Antibody recognition of an ABM domain-containing protein

The target is an ABM domain-containing protein. The site considered here spans parts of its helices, its strands and the loops between them, offering a mixture of charged side chains, nonpolar patches and exposed backbone. The binder is an antibody Fv. All structures and binding outcomes described here are computed, not measured.

Target sequence: MSFFVRARFEVPPRRRAEFEQLALALREQARDEPGTLTYRWFSAGQGSYTVIEQYTDPAAGVAHNQRAAALLERVAGCAELMAAEIYGSVDDRLRSWAAAQPQVTVLPEVPQD

Starting Fv: VH: EVQLVQSGAEVKKPGSSVKVSCKASGGIFRYYAFSWVRQAPGQGLEWMGGIFPPNGATNYAQKFQGRVTITADESTSTAYMELSSLRSEDTAVYYCARAESPSSGLQIWGQGTLVTVSS VL: NFMLTQPHSVSESPGKTVTISCTRSSGSIGKRFVYWYQQRPGSAPTTVIYRYDERPSGVPDRFSGSIDSSSNSASLTISGLKTEDEADYYCQSLDGKSYEKVFGGGTKLTVL

Predicted structure:
């Protein structure tokens, strides 16, 4: 089945308008990605933002991050990634990408038998 | 009050190892990232590595790769840094520091631990 | 990796304003936050500027931070200098590939 990502960002007051424009650009780009099932931004106020993402498979998630690399680099310049969780089964490619990100945690699905 | 309290000064011989502890109080240990930063006499700050207890991920500066090991014990709210194969140039004050995430700046600093490496 | 270059020392009289620069050797200063730490002699560092220009609680408002894309640098500005501001100041930023924290060489501020 699909896998999910939750990522949390903190944004300084003077950069919030810029960040929100980038978040909207990322969501608009995601609409063109057949492997991206959900890409939604939420605000907790005071510069705290969360994105909820859902992908059909690990390859779709990697493809999104590669395609969005320029936008994600701009996000890194105005927002701090506090934590990210990847929920579900991941392949070696997604595991390697997650391992390169010290704030990223992979949470496997509860086993079924 | 949030505090990081480090173990006491150590004198070590070249070729041995040292393990410095950093006990965190105030706050929930697993919510934060911890870094180790050293400062040789008369020199600047040098980042050695860090740990993110929620996932256990460690990240080491390339200069120290293979000689440094950073661990954490959530049950005692304590981070550790072990440096092996000590040399005289490892004489420094070693600081632990806390951040909100592995990529964030350091907000809370320990008092420092002087490690002297002499023959 | 990149380097962060700071002047070795700066000095200024009490009540005046000083600016300490932090120049990034490669990659844009605007893509990764810059943090500033103060270290008084014999003491552990403390954080005086967070994420380019935010002051932690308890840091006087005479401390401010900024960046300049054209010179690829960050700056720490201290106005209304007091003798207690005499310290070493370090900037720090992140390497986006290795996630290592990189410190500048440090600047000794003397208040004459």
């Amino acid at each position: 089945m699909s896998f999910f990502v939750r990522a949390r960002f903190e944004v300084p007051p003077r950069r919030r308008a810029e960040f929100e424009q980038l978040a909207l650009a990322l969501r608009e780009q995601a609409r063109d990605e057949p492997g991206t099932l959900t890409y939604r931004w939420f605000s907790a106020g005071q510069g705290s933002y969360t994105v909820i993402e859902q992908y059909t498979d690990p390859a779709a998630g990697v493809a999104h991050n590669q395609r969005a690399a320029a936008l994600l680099e701009r996000v890194a310049g105005c927002a701090e990634l506090m934590a990210a969780e990847i929920y579900g089964s991941v392949d070696d490619r997604l595991r390697s990408w997650a391992a390169a990100q010290p704030q990223v945690t992979v949470l496997p699905e509860v086993p079924q038998d | 009050e949030v505090q990081l309290v480090q173990s006491g000064a150590e004198v070590k011989k070249p070729g041995s190892s040292v393990k410095v502890s950093c006990k965190a109080s105030g706050g929930i240990f697993r919510y934060y990232a911890f870094s180790w930063v050293r400062q040789a006499p008369g020199q600047g700050l040098e980042w050695m590595g860090g740990i993110f207890p929620p996932n256990g991920a460690t990240n080491y500066a390339q200069k120290f790769q293979g000689r440094v090991t950073i661990t954490a014990d959530e049950s005692t709210s304590t981070a550790y840094m072990e440096l092996s194969s000590l040399r005289s140039e490892d004489t420094a004050v070693y600081y632990c520091a806390r951040a909100e995430s592995p990529s964030s700046g350091l907000q809370i600093w320990g008092q420092g631990t002087l490690v002297t490496v002499s023959s | 990796n990149f380097m962060l270059t700071q002047p070795h020392s700066v000095s200024e009289s009490p009540g005046k304003t000083v600016t300490i620069s932090c120049t990034r050797s490669s990659g844009s200063i605007g893509k990764r936050f810059v943090y500033w730490y103060q270290q008084r002699p014999g003491s552990a560092p403390t954080t005086v500027i967070y994420r380019y220009d935010e002051r932690p609680s308890g840091v006087p408002d005479r401390f401010s931070g900024s960046i300049d894309s054209s010179s690829n640098s960050a700056s720490l500005t201290i106005s209304g200098l007091k003798t207690e501001d005499e310290a070493d100041y370090y900037c720090q930023s992140l390497d986006g590939k290795s996630y290592e924290k990189v410190f500048g060489g440090g600047t000794k501020l003397t208040v004459l």

Residues are numbered sequentially along each chain, not by an antibody scheme. At the start, the light chain faces target Pro12 to Arg14 and Glu73 to Glu80, and also reaches Gln101 and Pro102. The heavy chain covers target Glu80 to Met82 and Pro102 to Thr105. Each candidate is made from the running best and compared with it.

The first candidate carries light-chain K31S, in CDR-L1. The lysine lies against target Glu73 and forms a salt bridge with it, while its backbone hydrogen-bonds to that of target Gly77. By the model's reckoning, this variant is a far stronger binder than the start, and it becomes the running best. The serine only grazes target Glu73, Ala76 and Gly77. Light-chain Arg32 now rests on target Ala76 and light-chain Arg51 on target Glu80, although heavy-chain Ser104 loses its backbone hydrogen bond to Glu80. An exposed salt bridge is often worth little, and a smaller residue may let its neighbors settle closer.

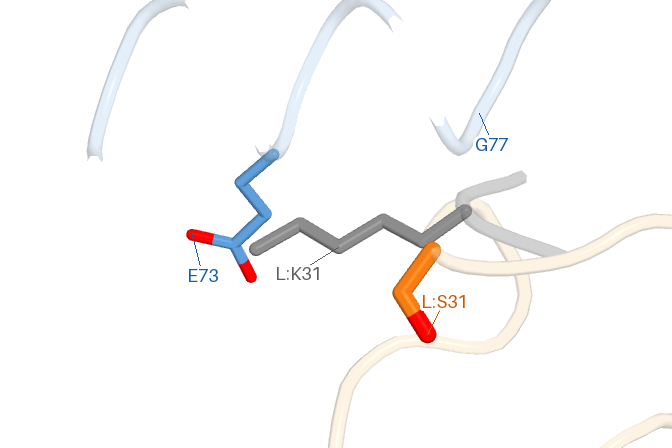
Light-chain K31S near target Glu73 and Gly77, with the old side chain gray, the new one orange and target residues blue. Dashes in these pictures mark polar contacts in a single prediction; some don't hold up in repeat predictions, and the text doesn't count them.

Heavy-chain Y31N/E100K changes a CDR-H1 tyrosine with no lasting target contact and a CDR-H3 glutamate that leans on target Met82. So edited, the antibody is predicted to bind more strongly, and both mutations are carried forward. Asn31 makes no lasting contact either, Lys100 still meets Met82, and heavy-chain Ser101 gains a hydrogen bond to the backbone of target Leu81. A positive charge may suit a surface bearing target Glu10 and Glu80, but neither mutation is tested alone.

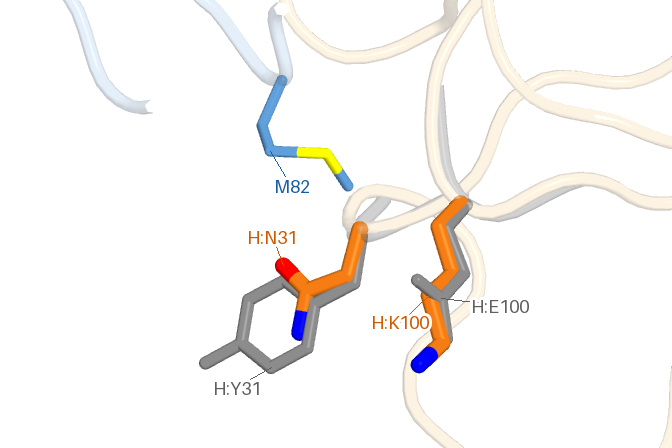
Heavy-chain Y31N/E100K, with target Met82.

Heavy-chain P102Q/S104Y alters CDR-H3, where the proline sits against target Pro102 and Gln103 and the serine hydrogen-bonds to target Glu80. The predicted bottom line is much poorer binding, and the pair is dropped. The glutamine keeps only the Pro102 contact, while the tyrosine lies on target Glu80 and Met82 without the hydrogen bond. New polar contacts form nearby, but light-chain Arg51 loses its salt bridge to Glu80. Lost loop rigidity, crowding around Glu80 or both could be responsible.

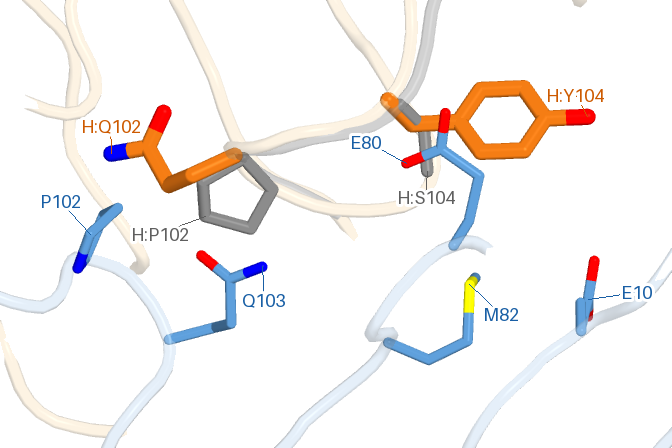
Heavy-chain P102Q/S104Y, with target Glu10, Glu80, Met82, Pro102 and Gln103.

Heavy-chain S103Y replaces the CDR-H3 serine that hydrogen-bonds to the backbone of target Leu81. Its computed effect on binding is about neutral, so the running best stands. The tyrosine rests on Leu81 and bonds to the backbone of target Pro102 and Gln103, while CDR-H2 exchanges some contacts with that same stretch for others. Gains and losses appear to cancel.

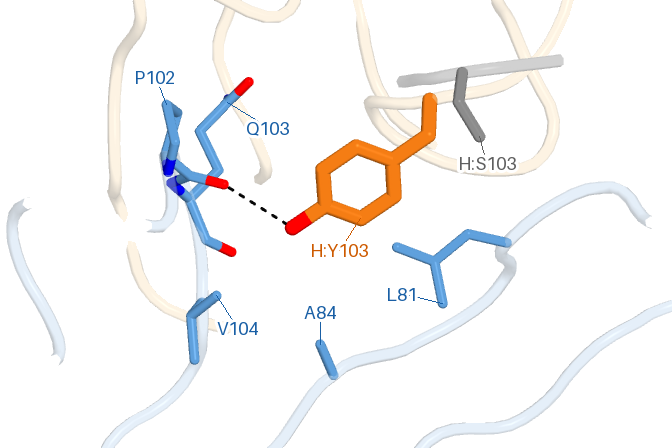
Heavy-chain S103Y, with target Leu81, Pro102, Gln103 and Val104.

The next candidate combines heavy-chain S104I with light-chain F33V. The serine bonds to target Glu80, and the CDR-L1 phenylalanine nestles among target Pro12, Cys78, Ala79 and Glu80. The model rates this variant a far weaker binder than the running best, and it is set aside. No reliable bound arrangement emerges, so its contacts cannot be described. Removing a hydroxyl and a broad ring may deprive the Glu80 region of support from both chains.

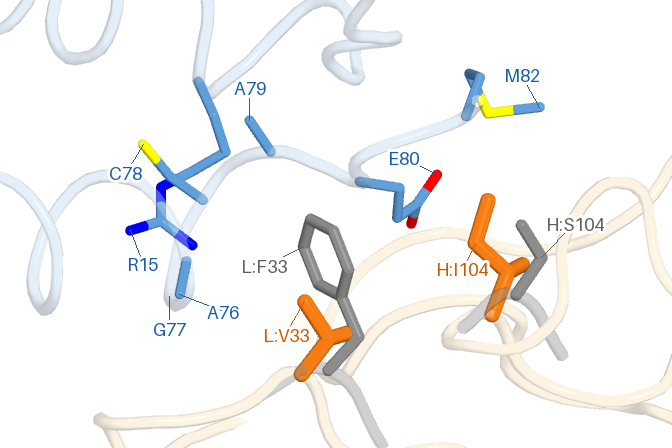
Heavy-chain S104I and light-chain F33V, with target Arg15, Ala76 to Glu80, and Met82.

Light-chain F33Q changes only that phenylalanine, which spans target Pro12 and Cys78 to Glu80. With this mutation the antibody is expected to bind far less strongly, and phenylalanine stays. The glutamine hydrogen-bonds to the backbone of target Gly77 but reproduces none of the ring's packing. New salt bridges from heavy-chain Lys100 and light-chain Arg51 to target Glu10 do not compensate. This patch probably needs a broad nonpolar face, which a flexible amide cannot supply.

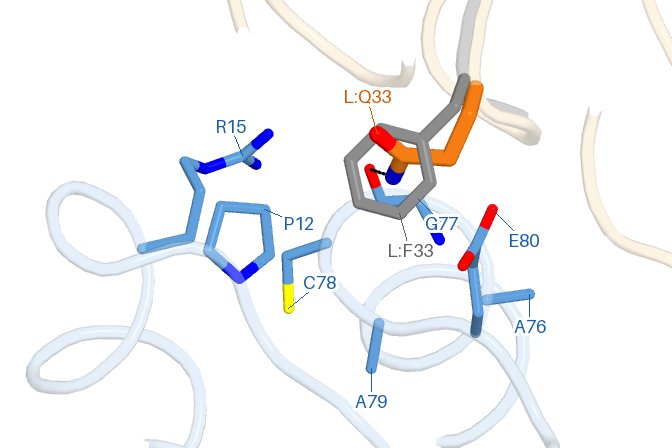
Light-chain F33Q, with target Pro12, Arg15 and Ala76 to Glu80.

Light-chain R32L replaces the neighboring CDR-L1 arginine, which rests on target Ala76. The modelled result is poorer binding, so it is not kept. Leucine merely brushes target Ala76 and Gly77, although light-chain Phe33 gains contact with Gly77. The shorter, branched side chain seems to fit this helical surface less well.

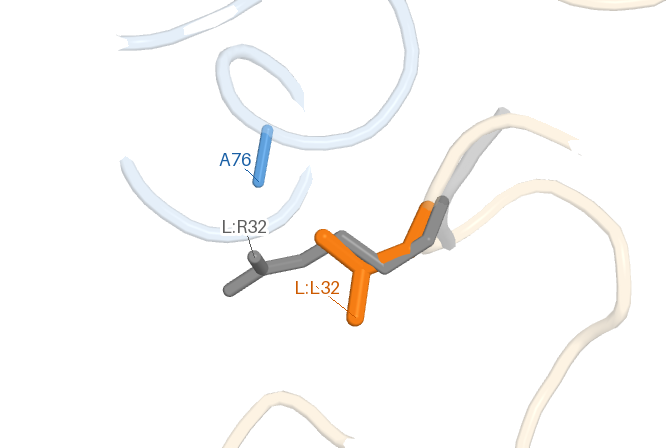
Light-chain R32L, with target Ala76.

Light-chain R32K puts another positive residue in place of the arginine over target Ala76. The predicted effect on binding is negative, and arginine remains. Lysine hardly reaches Ala76, which suggests that charge alone is insufficient and that the flat guanidinium group or its reach matters.

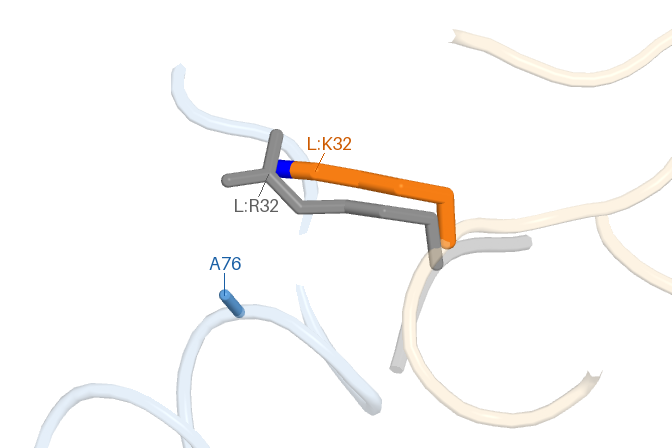
Light-chain R32K, with target Ala76.

Light-chain R32Y offers an aromatic ring at the same contact with target Ala76. By the model's reckoning, this variant is a weaker binder than the running best, and it is not adopted. Tyrosine does preserve the Ala76 contact, while light-chain Ser31 gains a hydrogen bond to target Glu73 and light-chain Phe33 meets target Gly77. These contacts do not explain the loss. Taken together, the substitutions suggest that arginine's shape and charge both count.

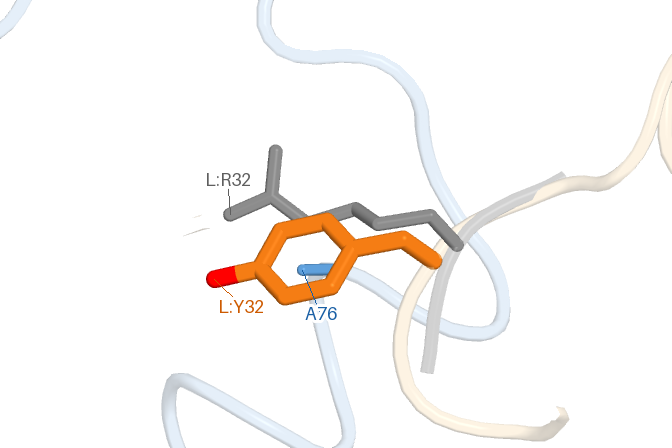
Light-chain R32Y, with target Ala76.

Light-chain R32Y/E100S pairs that change over target Ala76 with the replacement of a CDR-L3 glutamate that has no persistent target contact. Edited this way, the antibody is predicted to bind less strongly, and neither mutation is kept. Ser100 also stays unengaged, and the contact changes match those of R32Y alone. Removing the acid brings no evident rescue.

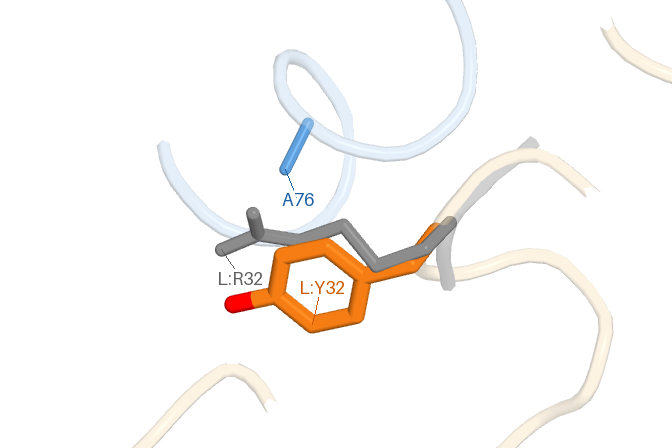
The light-chain R32Y mutation of R32Y/E100S, with target Ala76.

Light-chain D53Y changes a CDR-L2 aspartate that holds target Arg14 through a salt bridge and a backbone hydrogen bond. The computed bottom line is that binding is essentially unaffected, and aspartate stays. Tyrosine gives up both bonds and lies along target Arg14 and Arg15. Aromatic rings associate well with arginine, so this packing plausibly replaces what is lost.

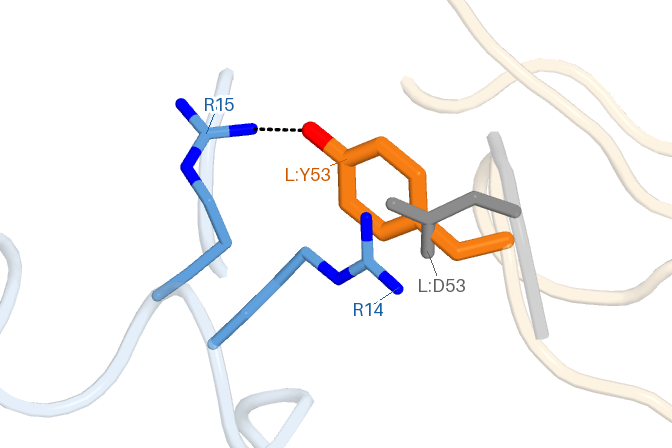
Light-chain D53Y, with target Arg14 and Arg15.

Another candidate joins heavy-chain N55Q to light-chain Y99N. The CDR-H2 asparagine hydrogen-bonds to the backbone of target Pro102 and Val104, and both touches and bonds to Thr105. The CDR-L3 tyrosine lies on target Gln101 and Pro102 and bonds to Gln101. The modelled effect is negative, and the pair is discarded. Heavy-chain Gln55 retains only the packing against Thr105, while light-chain Asn99 keeps Pro102 and trades Gln101 for a bond to the backbone of target Ala100. Glutamine's extra methylene may misplace the amide, though losing the tyrosine could matter as much.

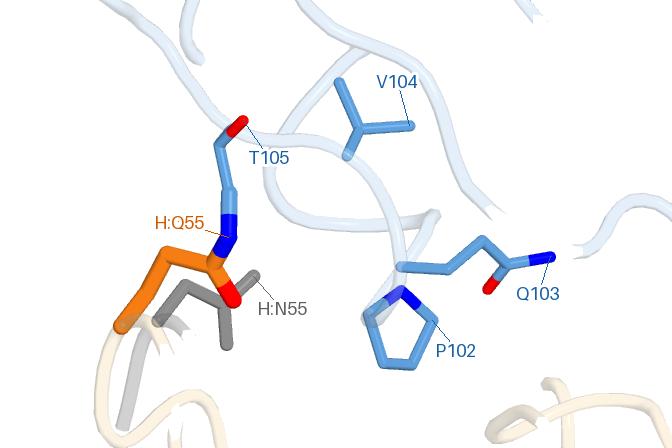
Heavy-chain N55Q, with target Pro102 to Thr105.

Heavy-chain A57M lengthens a CDR-H2 residue that touches target Pro102. The model finds this variant about as good a binder as the running best, which is retained. Methionine keeps that contact and extends to target Ala99. The added surface may only repay the cost of ordering a flexible side chain.

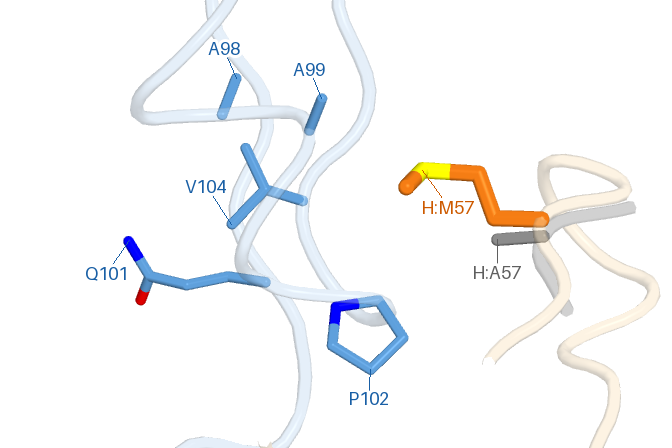
Heavy-chain A57M, with target Ala98, Ala99, Gln101, Pro102 and Val104.

Light-chain D53Q/E54H replaces adjacent CDR-L2 acids, the aspartate paired with target Arg14 and the glutamate resting on target Pro12. With these mutations the antibody is expected to bind far less strongly, and both are rejected. Gln53 touches Arg14 without bonding to it, and His54 lies on target Pro12 and Pro13. Salt bridges to target Glu10 appear elsewhere, but heavy-chain Ser101 releases target Leu81 and light-chain Arg32 leaves target Ala76. Since D53Y is tolerated, the missing Arg14 salt bridge is unlikely to be the whole cause. Glutamine may lack tyrosine's compensating surface, or the loop may need some negative charge near the target's arginines.

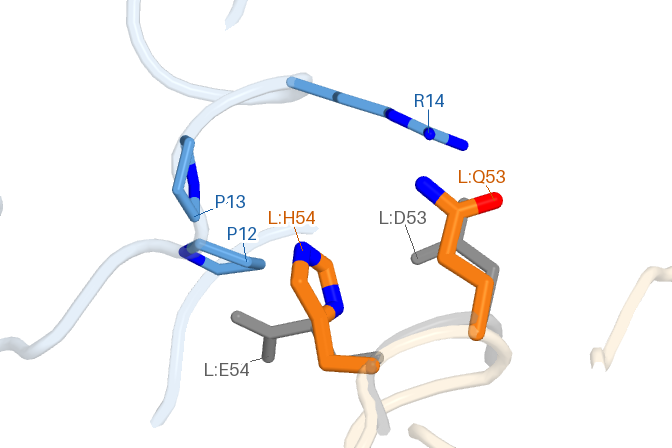
Light-chain D53Q/E54H, with target Pro12, Pro13 and Arg14.

Heavy-chain N55K comes together with light-chain S31K. The asparagine bonds to target Pro102, Val104 and Thr105, and in the running best the serine shares a backbone hydrogen bond with target Gly77. The prediction comes down to much poorer binding, so neither is adopted. Heavy-chain Lys55 loses the asparagine's bonds and only skims the target, while light-chain Lys31 restores the salt bridge to target Glu73. Reversing K31S probably accounts for much of the loss, leaving the share due to N55K uncertain.

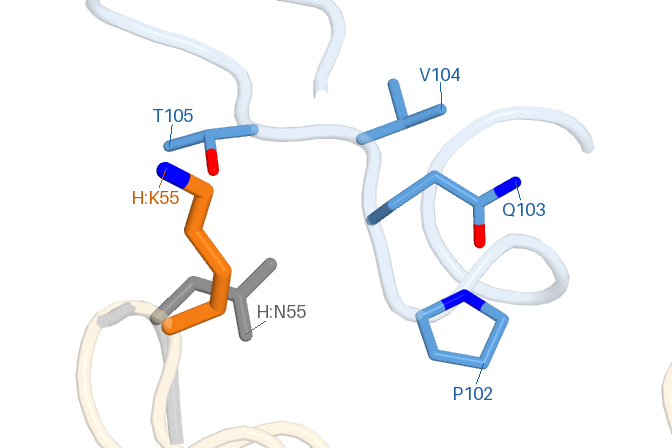
Heavy-chain N55K, with target Pro102 to Thr105.

Heavy-chain A57W/K100L changes the alanine on target Pro102 and the lysine on target Met82. The computed effect on binding is strongly negative, and the running best stands. Tryptophan spreads over target Ala100 to Pro102, and leucine still meets Met82. However, heavy-chain Asn55 loses its hold on target Thr105, and light-chain Tyr99 no longer lies against target Gln101. The bulky ring may displace these neighbors, but the lost positive charge could also contribute.

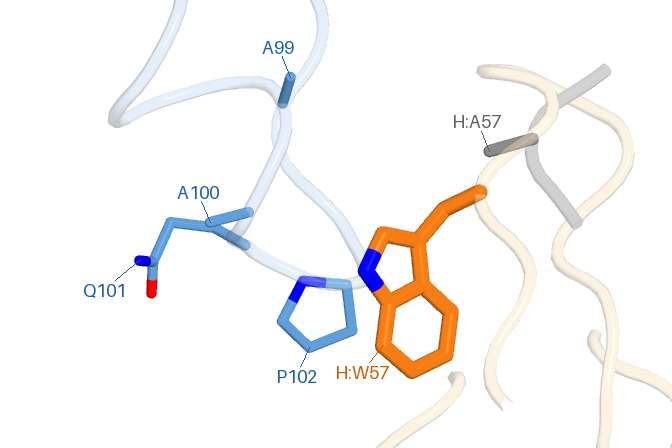
Heavy-chain A57W, with target Ala99 to Pro102.

Light-chain G30R adds a long side chain where a CDR-L1 glycine grazes target Gly77. By the model's reckoning, the variant binds about as well as the running best, and it is not carried forward. Arginine makes the same marginal contact and probably faces solvent. Heavy-chain Ser104 loses its hydrogen bond to target Glu80, which suggests that this bond is not essential by itself.

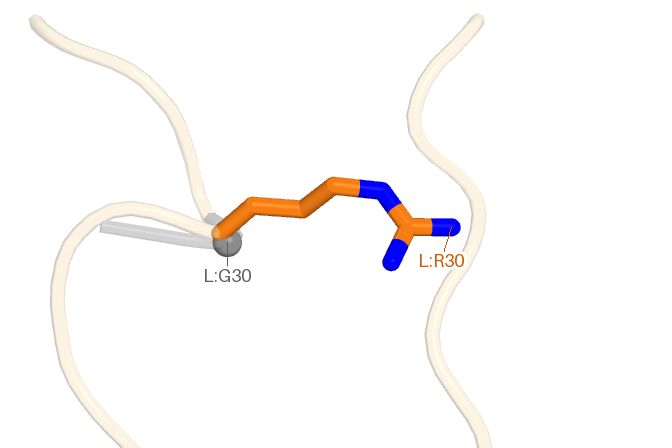
Light-chain G30R, with no target residue close enough to be drawn.

The best design overall carries light-chain K31S and heavy-chain Y31N/E100K. It is predicted to bind far more strongly than the start, and its interface is modelled with confidence.

Final Fv: VH: EVQLVQSGAEVKKPGSSVKVSCKASGGIFRNYAFSWVRQAPGQGLEWMGGIFPPNGATNYAQKFQGRVTITADESTSTAYMELSSLRSEDTAVYYCARAKSPSSGLQIWGQGTLVTVSS VL: NFMLTQPHSVSESPGKTVTISCTRSSGSIGSRFVYWYQQRPGSAPTTVIYRYDERPSGVPDRFSGSIDSSSNSASLTISGLKTEDEADYYCQSLDGKSYEKVFGGGTKLTVL

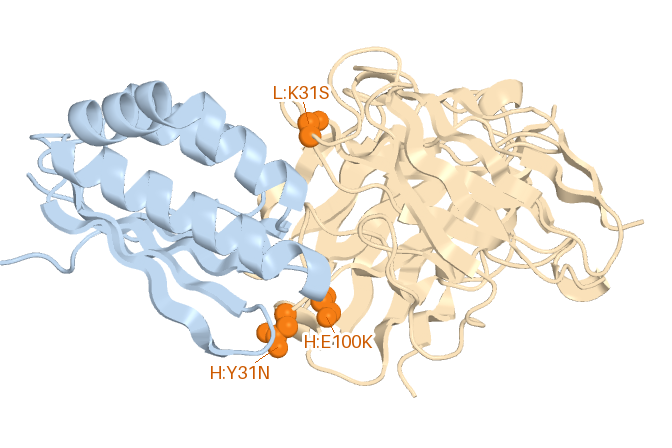
The final complex, with the target pale blue, the binder pale orange and the side chains that differ from the start as orange spheres.

Against this target, the predictions favor a broad nonpolar ring at light-chain position 33, covering target Pro12 and Cys78 to Glu80. Beside it they favor arginine at position 32 and a small serine over lysine at position 31. Target Glu80 is best left with its polar partners, light-chain Tyr35 and Arg51 and heavy-chain Ser104. Opposite target Arg14, light-chain position 53 accepts aspartate or tyrosine when Glu54 remains next to it.

On the less direct evidence of paired mutations, the predictions also favor heavy-chain Asn55 for bonding to the target backbone, heavy-chain Lys100 beside target Met82, proline and serine at heavy-chain positions 102 and 104, and light-chain Tyr99 over target Gln101. Heavy-chain A57M and S103Y and light-chain G30R are tolerated without predicted gain. The changes to avoid are stripping the ring from light-chain position 33, replacing light-chain Arg32, removing both CDR-L2 acids, and adding bulk that disturbs neighboring contacts. An extra salt bridge or a larger contact surface does not by itself improve predicted binding here.